# Reading a Nanobody Interface, One Mutation at a Time

The target is an HTH merR-type domain-containing protein from Pseudomonadota.

Target sequence: MSKTYSISELANEFDLTTRSIRFYEDQELLHPTRRGQTRVYSSKDRVRLKLTIRGKRLGFSLAEIRELFELWDETRSGSKSSCI

The binder is a nanobody, numbered sequentially along the chain shown, and its starting design is the first incumbent: QVQLQESGGGLVQAGGSLRLSCAASERSSSIGVMGWFRQGPGKEREFAAAITLRGGDTYYADSVKGRFTISRDNDKNTVYLQMNSLKPDDTAVYYCAASPISPSWIADIEEMYDYWGQGTQVTVSS

This is the structural model for those sequences.
């Protein structure tokens, strides 16, 4: 069963403002869905947020962190191989 | 699709040693990092150790540093976890895991690992 999170739950867990979380969405680091006007964050979004915070603390730029997430997405989506 | 097969688990007395092995399928060239995670009774699964298959860099949880050594063979299809000075608290199911992504700073994040073995039981008796 997939768990989802509200913006407030993520803000509280990571000691962030909701404005910061919306900023990371604007930077394409998070990809929430919408239920009406309410943002719904996936388990994968929670991991992305955790890694964004860690990466920034380690001195990586947001662009570098985004590149990691794009590679992560590509490896999962691009794993279809017809090795006959 | 990478398939992982663990071996080497078993029962050992405290202070003893075990060596776990994890063999990856013939498609191992798509693997950037391999690691070991463990889940003790009533606990959440936790990172133990990882090694990059390019460069051979190693990473350890604080709880195992100095006692566990992760290594690989030259063909990079098999990784080993040498576990020395074992304690009852090391009792767990040990899972081998692999990821095509190898950045060092995420080696301990289990969600970044796409391929998982079935696990091997390690029991350390007092």
């Amino acid at each position: 069963m997939s768990k989802t999170y509200s913006i407030s739950e993520l803000a509280n867990e990571f000691d962030l403002t909701t404005r910061s979380i919306r900023f990371y969405e604007d930077q394409e680091l998070l990809h929430p869905t919408r239920r009406g006007q309410t943002r719904v964050y996936s388990s994968k979004d929670r991991v992305r947020l955790k890694l964004t915070i860690r990466g920034k603390r380690l001195g990586f730029s947001l662009a570098e962190i985004r590149e990691l997430f794009e590679l992560w997405d590509e490896t999962r989506s691009g794993s279809k191989s017809s090795c006959i | 699709q990478v398939q992982l097969q663990e071996s080497g688990g078993g029962l050992v007395q405290a202070g003893g040693s075990l060596r776990l092995s994890c063999a990856a399928s013939e498609r191992s060239s798509s693997i950037g990092v391999m690691g070991w995670f463990r889940q003790g009774p009533g606990k959440e699964r936790e990172f133990a150790a990882a090694i990059t298959l390019r460069g051979g860099d190693t990473y350890y949880a604080d709880s195992v540093k100095g006692r566990f050594t992760i290594s690989r063979d030259n063909d990079k299809n098999t990784v080993y976890l040498q576990m020395n000075s074992l304690k009852p608290d090391d009792t767990a199911v040990y899972y081998c895991a692999a990821s095509p992504i190898s950045p060092s700073w995420i080696a301990d994040i289990e969600e970044m690992y796409d391929y998982w073995g079935q696990g091997t039981q390690v029991t350390v008796s007092s």

Every structure and every verdict on binding below is computed; none has been measured.

## 1. Ile109Leu

What happens when Ile109, in the binder's CDR3, becomes leucine? The mutation is expected to make a weaker binder, so the starting design remains the incumbent. Ile109 packs against the target's Leu51 and Arg54, while the model finds no reliable placement for Leu109. The two side chains are equally large and equally greasy, so the difference probably lies in their branching, though the contacts alone cannot show it.

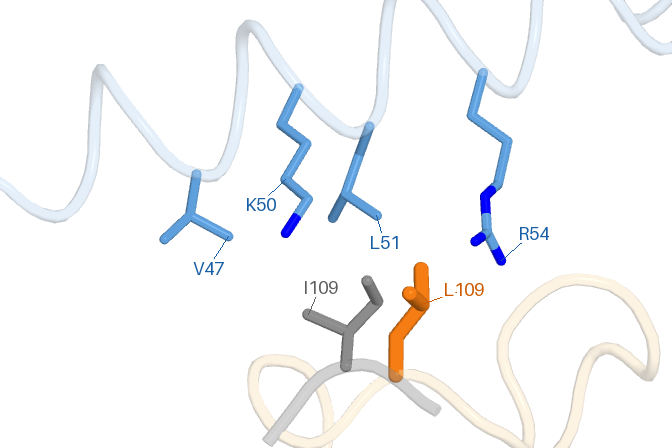
Close-up of Ile109Leu, with the old side chain in gray, the new one in orange and target residues Val47, Lys50, Leu51 and Arg54 in blue. The close-ups each come from a single predicted structure, whose polar contacts are dashed; the description keeps to bonds found in a majority of the models.

## 2. Asp114Ser

Asp114, near the end of CDR3, forms a salt bridge with the target's Arg76. What if it becomes serine? The modelled interface improves, and this design becomes the new incumbent. The salt bridge is gone, and Ser114 makes only light contact with the target's Thr75. Elsewhere, the backbone of the binder's Glu111 gains a hydrogen bond to the target's Trp72. That gain may help, but the contacts do not fully explain why losing a salt bridge should pay off.

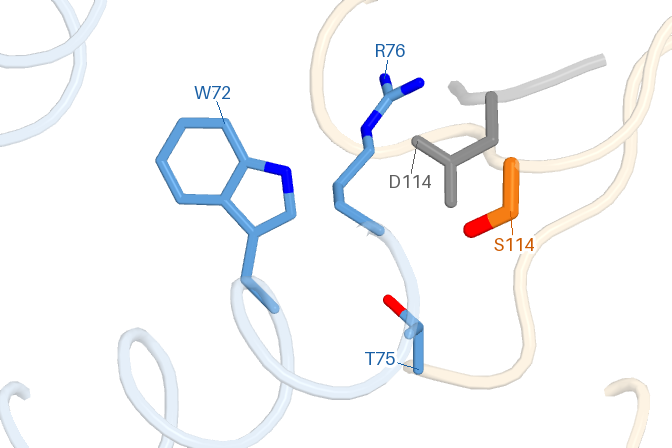
Close-up of Asp114Ser beside target residues Trp72, Thr75 and Arg76.

## 3. Ile109Trp

Position 109 again: could a large aromatic side chain serve better than isoleucine? This design is expected to be a much weaker binder, and the incumbent stays. In the incumbent, Ile109 rests on the target's Leu51; the model cannot place Trp109 with confidence. Tryptophan is far bulkier than isoleucine, so a lack of room is a reasonable inference. Size cannot be the whole story, however, since the similarly sized leucine also did worse here.

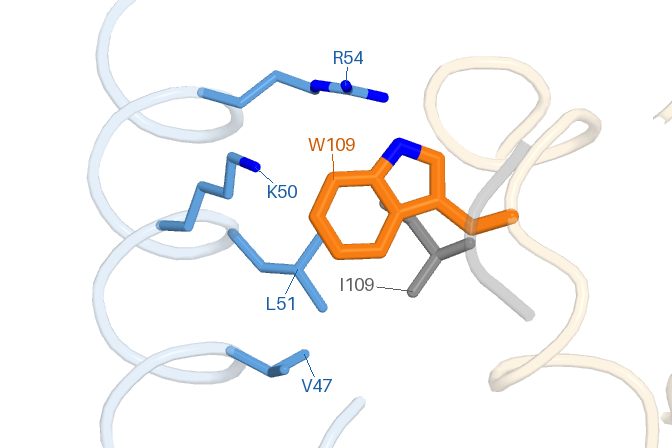
Close-up of Ile109Trp beside target residues Val47, Lys50, Leu51 and Arg54.

## 4. Ile106Trp

Does the same swap play out alike at Ile106, another CDR3 residue? Here the predicted binding is essentially unchanged, and the incumbent is kept. Ile106 packs on the target's Leu51 and Leu68, whereas Trp106 keeps only Leu68. The backbone of the binder's Glu111 also loses its hydrogen bonds to the target's Trp72 and Arg76. Why these losses cost so little is not clear from the contacts.

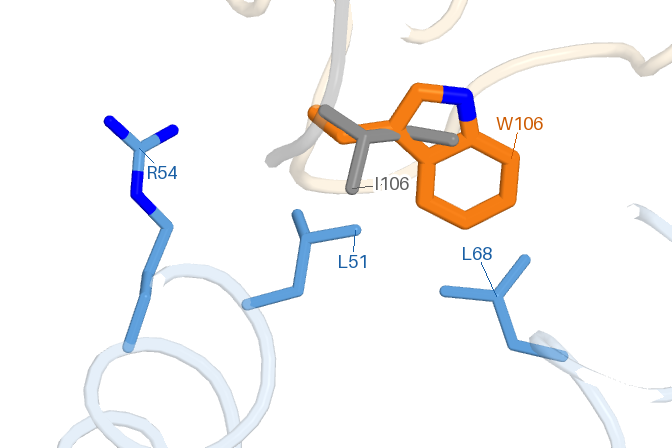
Close-up of Ile106Trp beside target residues Leu51, Arg54 and Leu68.

## 5. Met112Tyr and Tyr113Ser

Two neighbors in CDR3 change together: Met112 becomes tyrosine and Tyr113 becomes serine. How does the pair fare? The modelled interface deteriorates badly, so the incumbent holds its place. Beforehand, Met112 packs on the target's Trp72 and Tyr113 lightly touches Arg76; afterwards, neither new side chain has a dependable position. One possible reason is that flexible, nonpolar methionine suits Trp72 better than a rigid ring with a polar hydroxyl. The pair was tried only as a unit, so the damage cannot be assigned to either mutation.

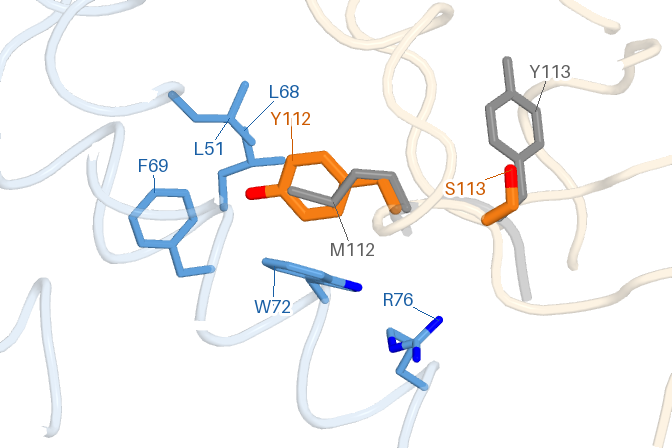
Close-up of Met112Tyr and Tyr113Ser beside target residues Leu51, Leu68, Phe69, Trp72 and Arg76.

## 6. Pro103Arg

Pro103 sits in CDR3 against the target's Leu68. What does a long, positively charged arginine do there? The design is expected to be a stronger binder and takes over as the incumbent. Yet its contacts look thinner: Arg103 only grazes the target's Leu68 and Leu71, and the backbone of the binder's Glu111 loses its hydrogen bond to Arg76. The listed contacts therefore leave the improvement unexplained.

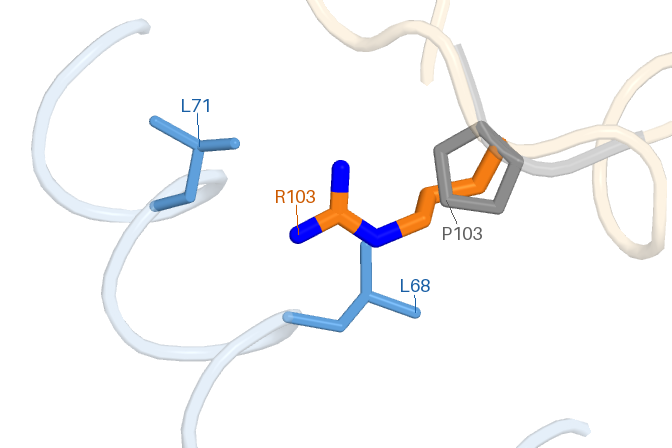
Close-up of Pro103Arg beside target residues Leu68 and Leu71.

## 7. Glu111Met and Ser114Asn

Now Glu111 becomes methionine while Ser114 becomes asparagine, both in CDR3. Is the pair a gain or a loss? The modelled interface improves, and both mutations are carried forward. Glu111 packs on the target's Val47 and has a backbone hydrogen bond to Trp72. Met111 gives up that bond but packs on Ser43, Lys44, Val47 and Trp72. Position 114 makes only slight contact with Thr75 before and after. Uncharged methionine plausibly suits nonpolar Val47 and Trp72 better than glutamate does, although the two mutations were not tested apart.

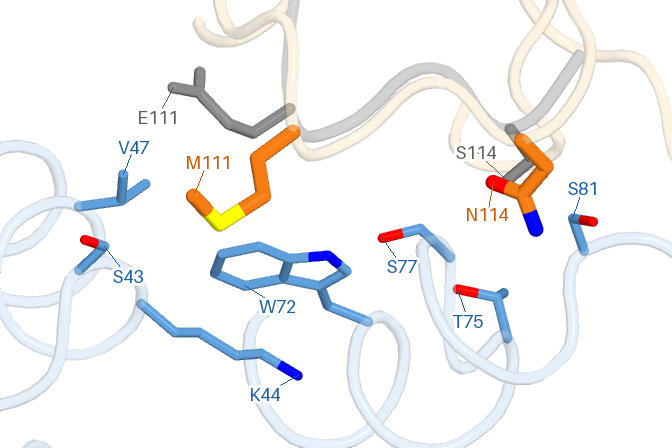
Close-up of Glu111Met and Ser114Asn beside target residues Ser43, Lys44, Val47, Trp72, Thr75, Ser77 and Ser81.

## 8. Arg103Leu

Arg103 now packs on the target's Leu68. Would leucine, nonpolar like its partner, do the job better in this part of CDR3? The prediction barely separates the two designs, so the incumbent keeps Arg103. Leu103 packs on the same Leu68. Presumably the long carbon chain of arginine and the shorter one of leucine can both cover this nonpolar neighbor.

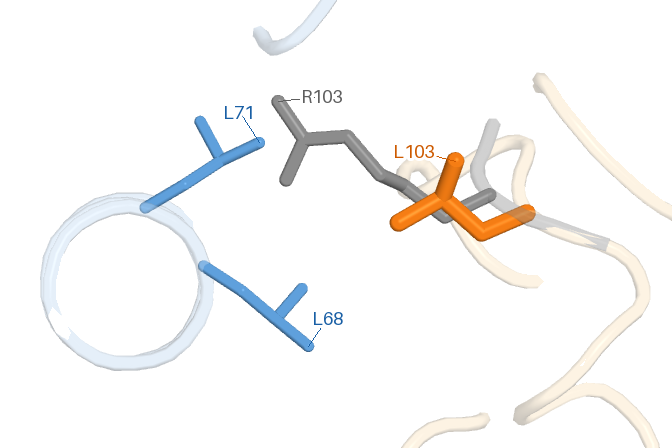
Close-up of Arg103Leu beside target residues Leu68 and Leu71.

## 9. Ile101Leu and Ile109Phe

Two CDR3 isoleucines change at once, Ile101 to leucine and Ile109 to phenylalanine. Where does that leave the design? It is expected to be a much weaker binder, and the incumbent is unchanged. The contacts suggest the opposite. Ile101 packs on the target's Leu71 and Trp72, and Leu101 adds Leu68 and Ile84. Ile109 packs on Lys50 and Leu51, and Phe109 adds Val47 and Arg54. Even the binder's Met112 gains Leu51. More contacts do not mean a better predicted interface, and nothing here shows which mutation does the harm.

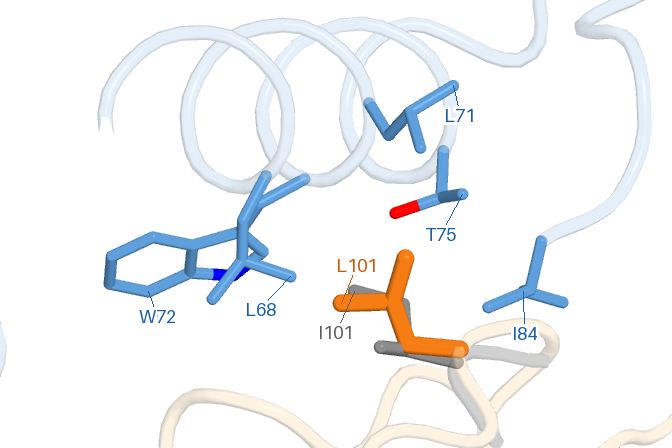
Close-up of Ile101Leu beside target residues Leu68, Leu71, Trp72, Thr75 and Ile84.

## 10. Ile109Phe and Met112Leu

What if Ile109Phe is instead paired with Met112Leu, also in CDR3? The modelled interface again deteriorates sharply, and the incumbent survives. Phe109 again reaches the target's Val47, Lys50, Leu51 and Arg54, where Ile109 has only Lys50 and Leu51. Leu112 keeps methionine's packing on Trp72. Phe109 is common to both of these poor designs, which casts suspicion on its larger ring, but it has not been tested alone.

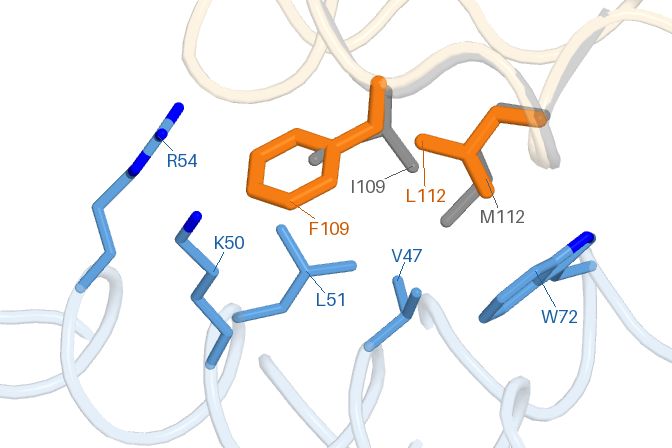
Close-up of Ile109Phe and Met112Leu beside target residues Val47, Lys50, Leu51, Arg54 and Trp72.

## 11. Pro100Glu and Ile106Val

At the start of the CDR3 contact region, Pro100 becomes glutamate; farther along, Ile106 is trimmed to valine. What is the combined effect? The design is expected to be a stronger binder, and it becomes the incumbent. Pro100 packs on the target's Thr75, while Glu100 lightly touches Thr75 and Arg76. Val106 keeps Ile106's packing on Leu51 but loses Leu68, which the binder's Met112 now contacts. A negative charge near positive Arg76 may be favorable, though the credit cannot be divided between the two mutations.

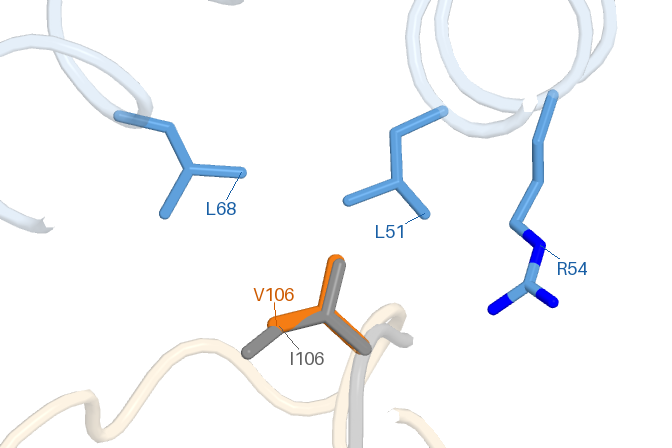
Close-up of Ile106Val beside target residues Leu51, Arg54 and Leu68.

## 12. Glu100Leu, Val106Asp and Ile109Gly

Three CDR3 positions move together: Glu100 to leucine, Val106 to aspartate and Ile109 to glycine. Can the interface absorb all three? It deteriorates severely in the model, and the incumbent remains. Previously Glu100 touches the target's Thr75 and Arg76, while Val106 and Ile109 both pack on Leu51. None of the replacements is placed reliably. Putting a charge at 106 and removing the side chain at 109 would both be expected to strip nonpolar cover from Leu51, but their separate effects are unknown.

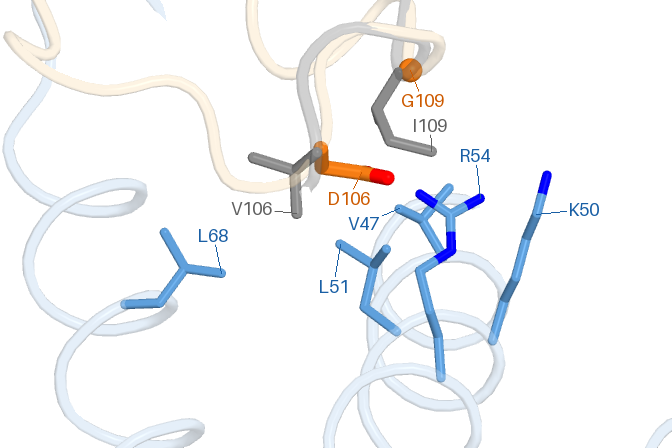
Close-up of Val106Asp and Ile109Gly, laid onto the earlier design's pose, beside target residues Val47, Lys50, Leu51, Arg54 and Leu68.

## 13. Asp108His

Asp108, in the middle of CDR3, forms a salt bridge with the target's Arg54. Can histidine stand in for it? The design is expected to be a far weaker binder, so Asp108 stays in the incumbent. His108 has no trustworthy position in the model. Histidine carries no negative charge to pair with arginine's positive one, which is the likely reason.

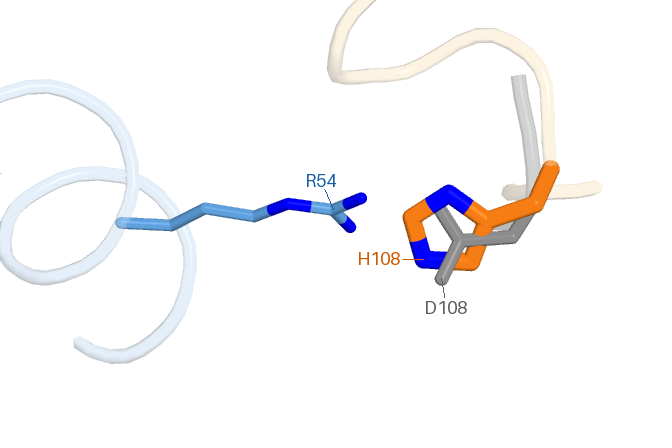
Close-up of Asp108His beside target residue Arg54.

## 14. Ile101Trp and Tyr115Gln

What if Ile101 is enlarged to tryptophan while Tyr115, at the far end of CDR3, becomes glutamine? The predicted interface is much worse, and the incumbent is retained. Ile101 packs on the target's Leu71, Trp72 and Thr75, and Tyr115 lightly touches Arg76. Neither replacement settles into a confident position. Tryptophan may be too bulky at 101, but the paired change at 115 leaves that open.

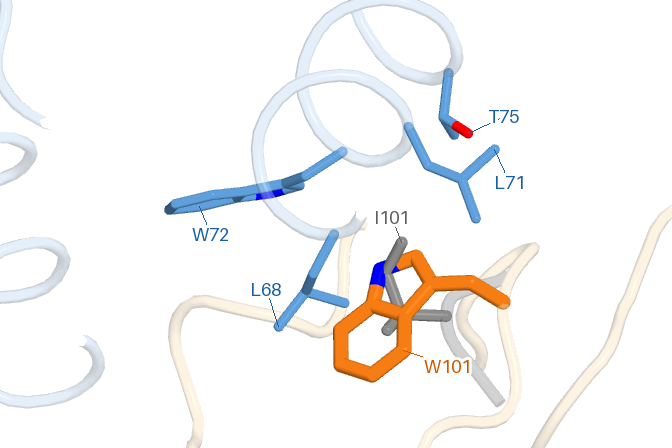
Close-up of Ile101Trp beside target residues Leu68, Leu71, Trp72 and Thr75.

## 15. Ser28Asn, Gly32Lys and Asn114Ser

Two mutations fall in CDR1, Ser28Asn and Gly32Lys, and one in CDR3, Asn114Ser. What do they do together? The modelled interface improves, and all three enter the new incumbent. The CDR1 residues have no steady target contact before or after. Asn114 hydrogen-bonds to the target's Thr75 and Ser77; Ser114 packs on Arg76 and Ser77 and hydrogen-bonds to both the backbone and side chain of Ser77. The backbones of the binder's Met111 and Met112 also gain hydrogen bonds to Ser77, and the Glu100 side chain gains one to the backbone of Arg76. In exchange, Ile101 loses Leu71 and Arg103 loses Leu68. The added hydrogen bonds may explain the gain, but the three mutations were not separated.

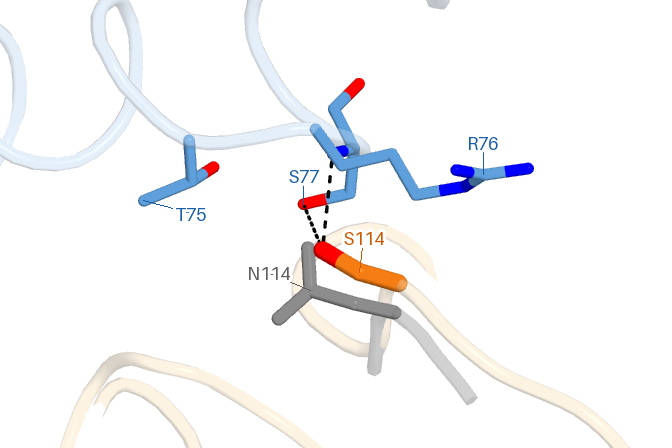
Close-up of Asn114Ser beside target residues Thr75, Arg76 and Ser77.

## 16. Asp108Ser

Could a small, polar serine replace Asp108 opposite the target's Arg54? This design is expected to be a far weaker binder, and the incumbent stands. The salt bridge has no substitute, and Ser108 is not confidently placed. Like histidine, serine lacks the negative charge that Arg54 appears to call for.

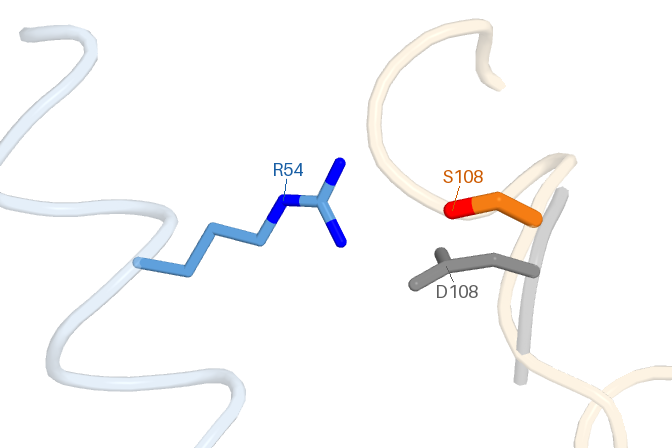
Close-up of Asp108Ser beside target residue Arg54.

## What this target wants from a binder

The best design overall is the one that introduced Ser28Asn, Gly32Lys and Asn114Ser, and it is predicted to bind far more strongly than the starting design: QVQLQESGGGLVQAGGSLRLSCAASERNSSIKVMGWFRQGPGKEREFAAAITLRGGDTYYADSVKGRFTISRDNDKNTVYLQMNSLKPDDTAVYYCAASEISRSWVADIEMMYSYWGQGTQVTVSS

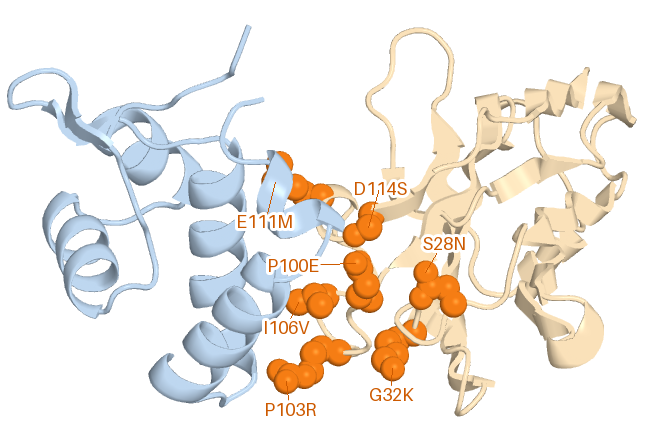
The whole final complex, with the target in pale blue, the binder in pale orange and the side chains that differ from the start as orange spheres.

CDR3 carries this modelled interface. The predictions most clearly favor a negative charge at 108, facing the target's Arg54: histidine and serine, each tried alone, were both much worse. They also favor isoleucine at 109, against Leu51. Leucine and tryptophan failed there on their own, and phenylalanine and glycine appeared only in poor combinations.

Around the target's Trp72, the predictions favor nonpolar side chains: isoleucine at 101 and methionine at 111 and 112. That evidence is softer, because every change at these positions came with another. Trp105 spans Leu51, Arg54, Gly55, Leu58, Phe60 and Leu68 in the final model, but it was never varied, so its importance is inferred from contacts alone.

Other positions look more forgiving. At 103, arginine improved on proline, and leucine matched arginine. At 106, tryptophan matched isoleucine, and valine belonged to a successful pair; aspartate appeared only in a failed trio. At 114, serine improved on aspartate, and it later replaced asparagine as part of a successful trio. Glutamate at 100, near Arg76, also arrived in a successful pair. The contributions of Asn28 and Lys32 remain unresolved.

The predictions advise against giving up the charge at 108 or reshaping the side chain at 109. They also warn against judging a design by its number of contacts: some mutations added contacts and did much worse, while others lost them and improved.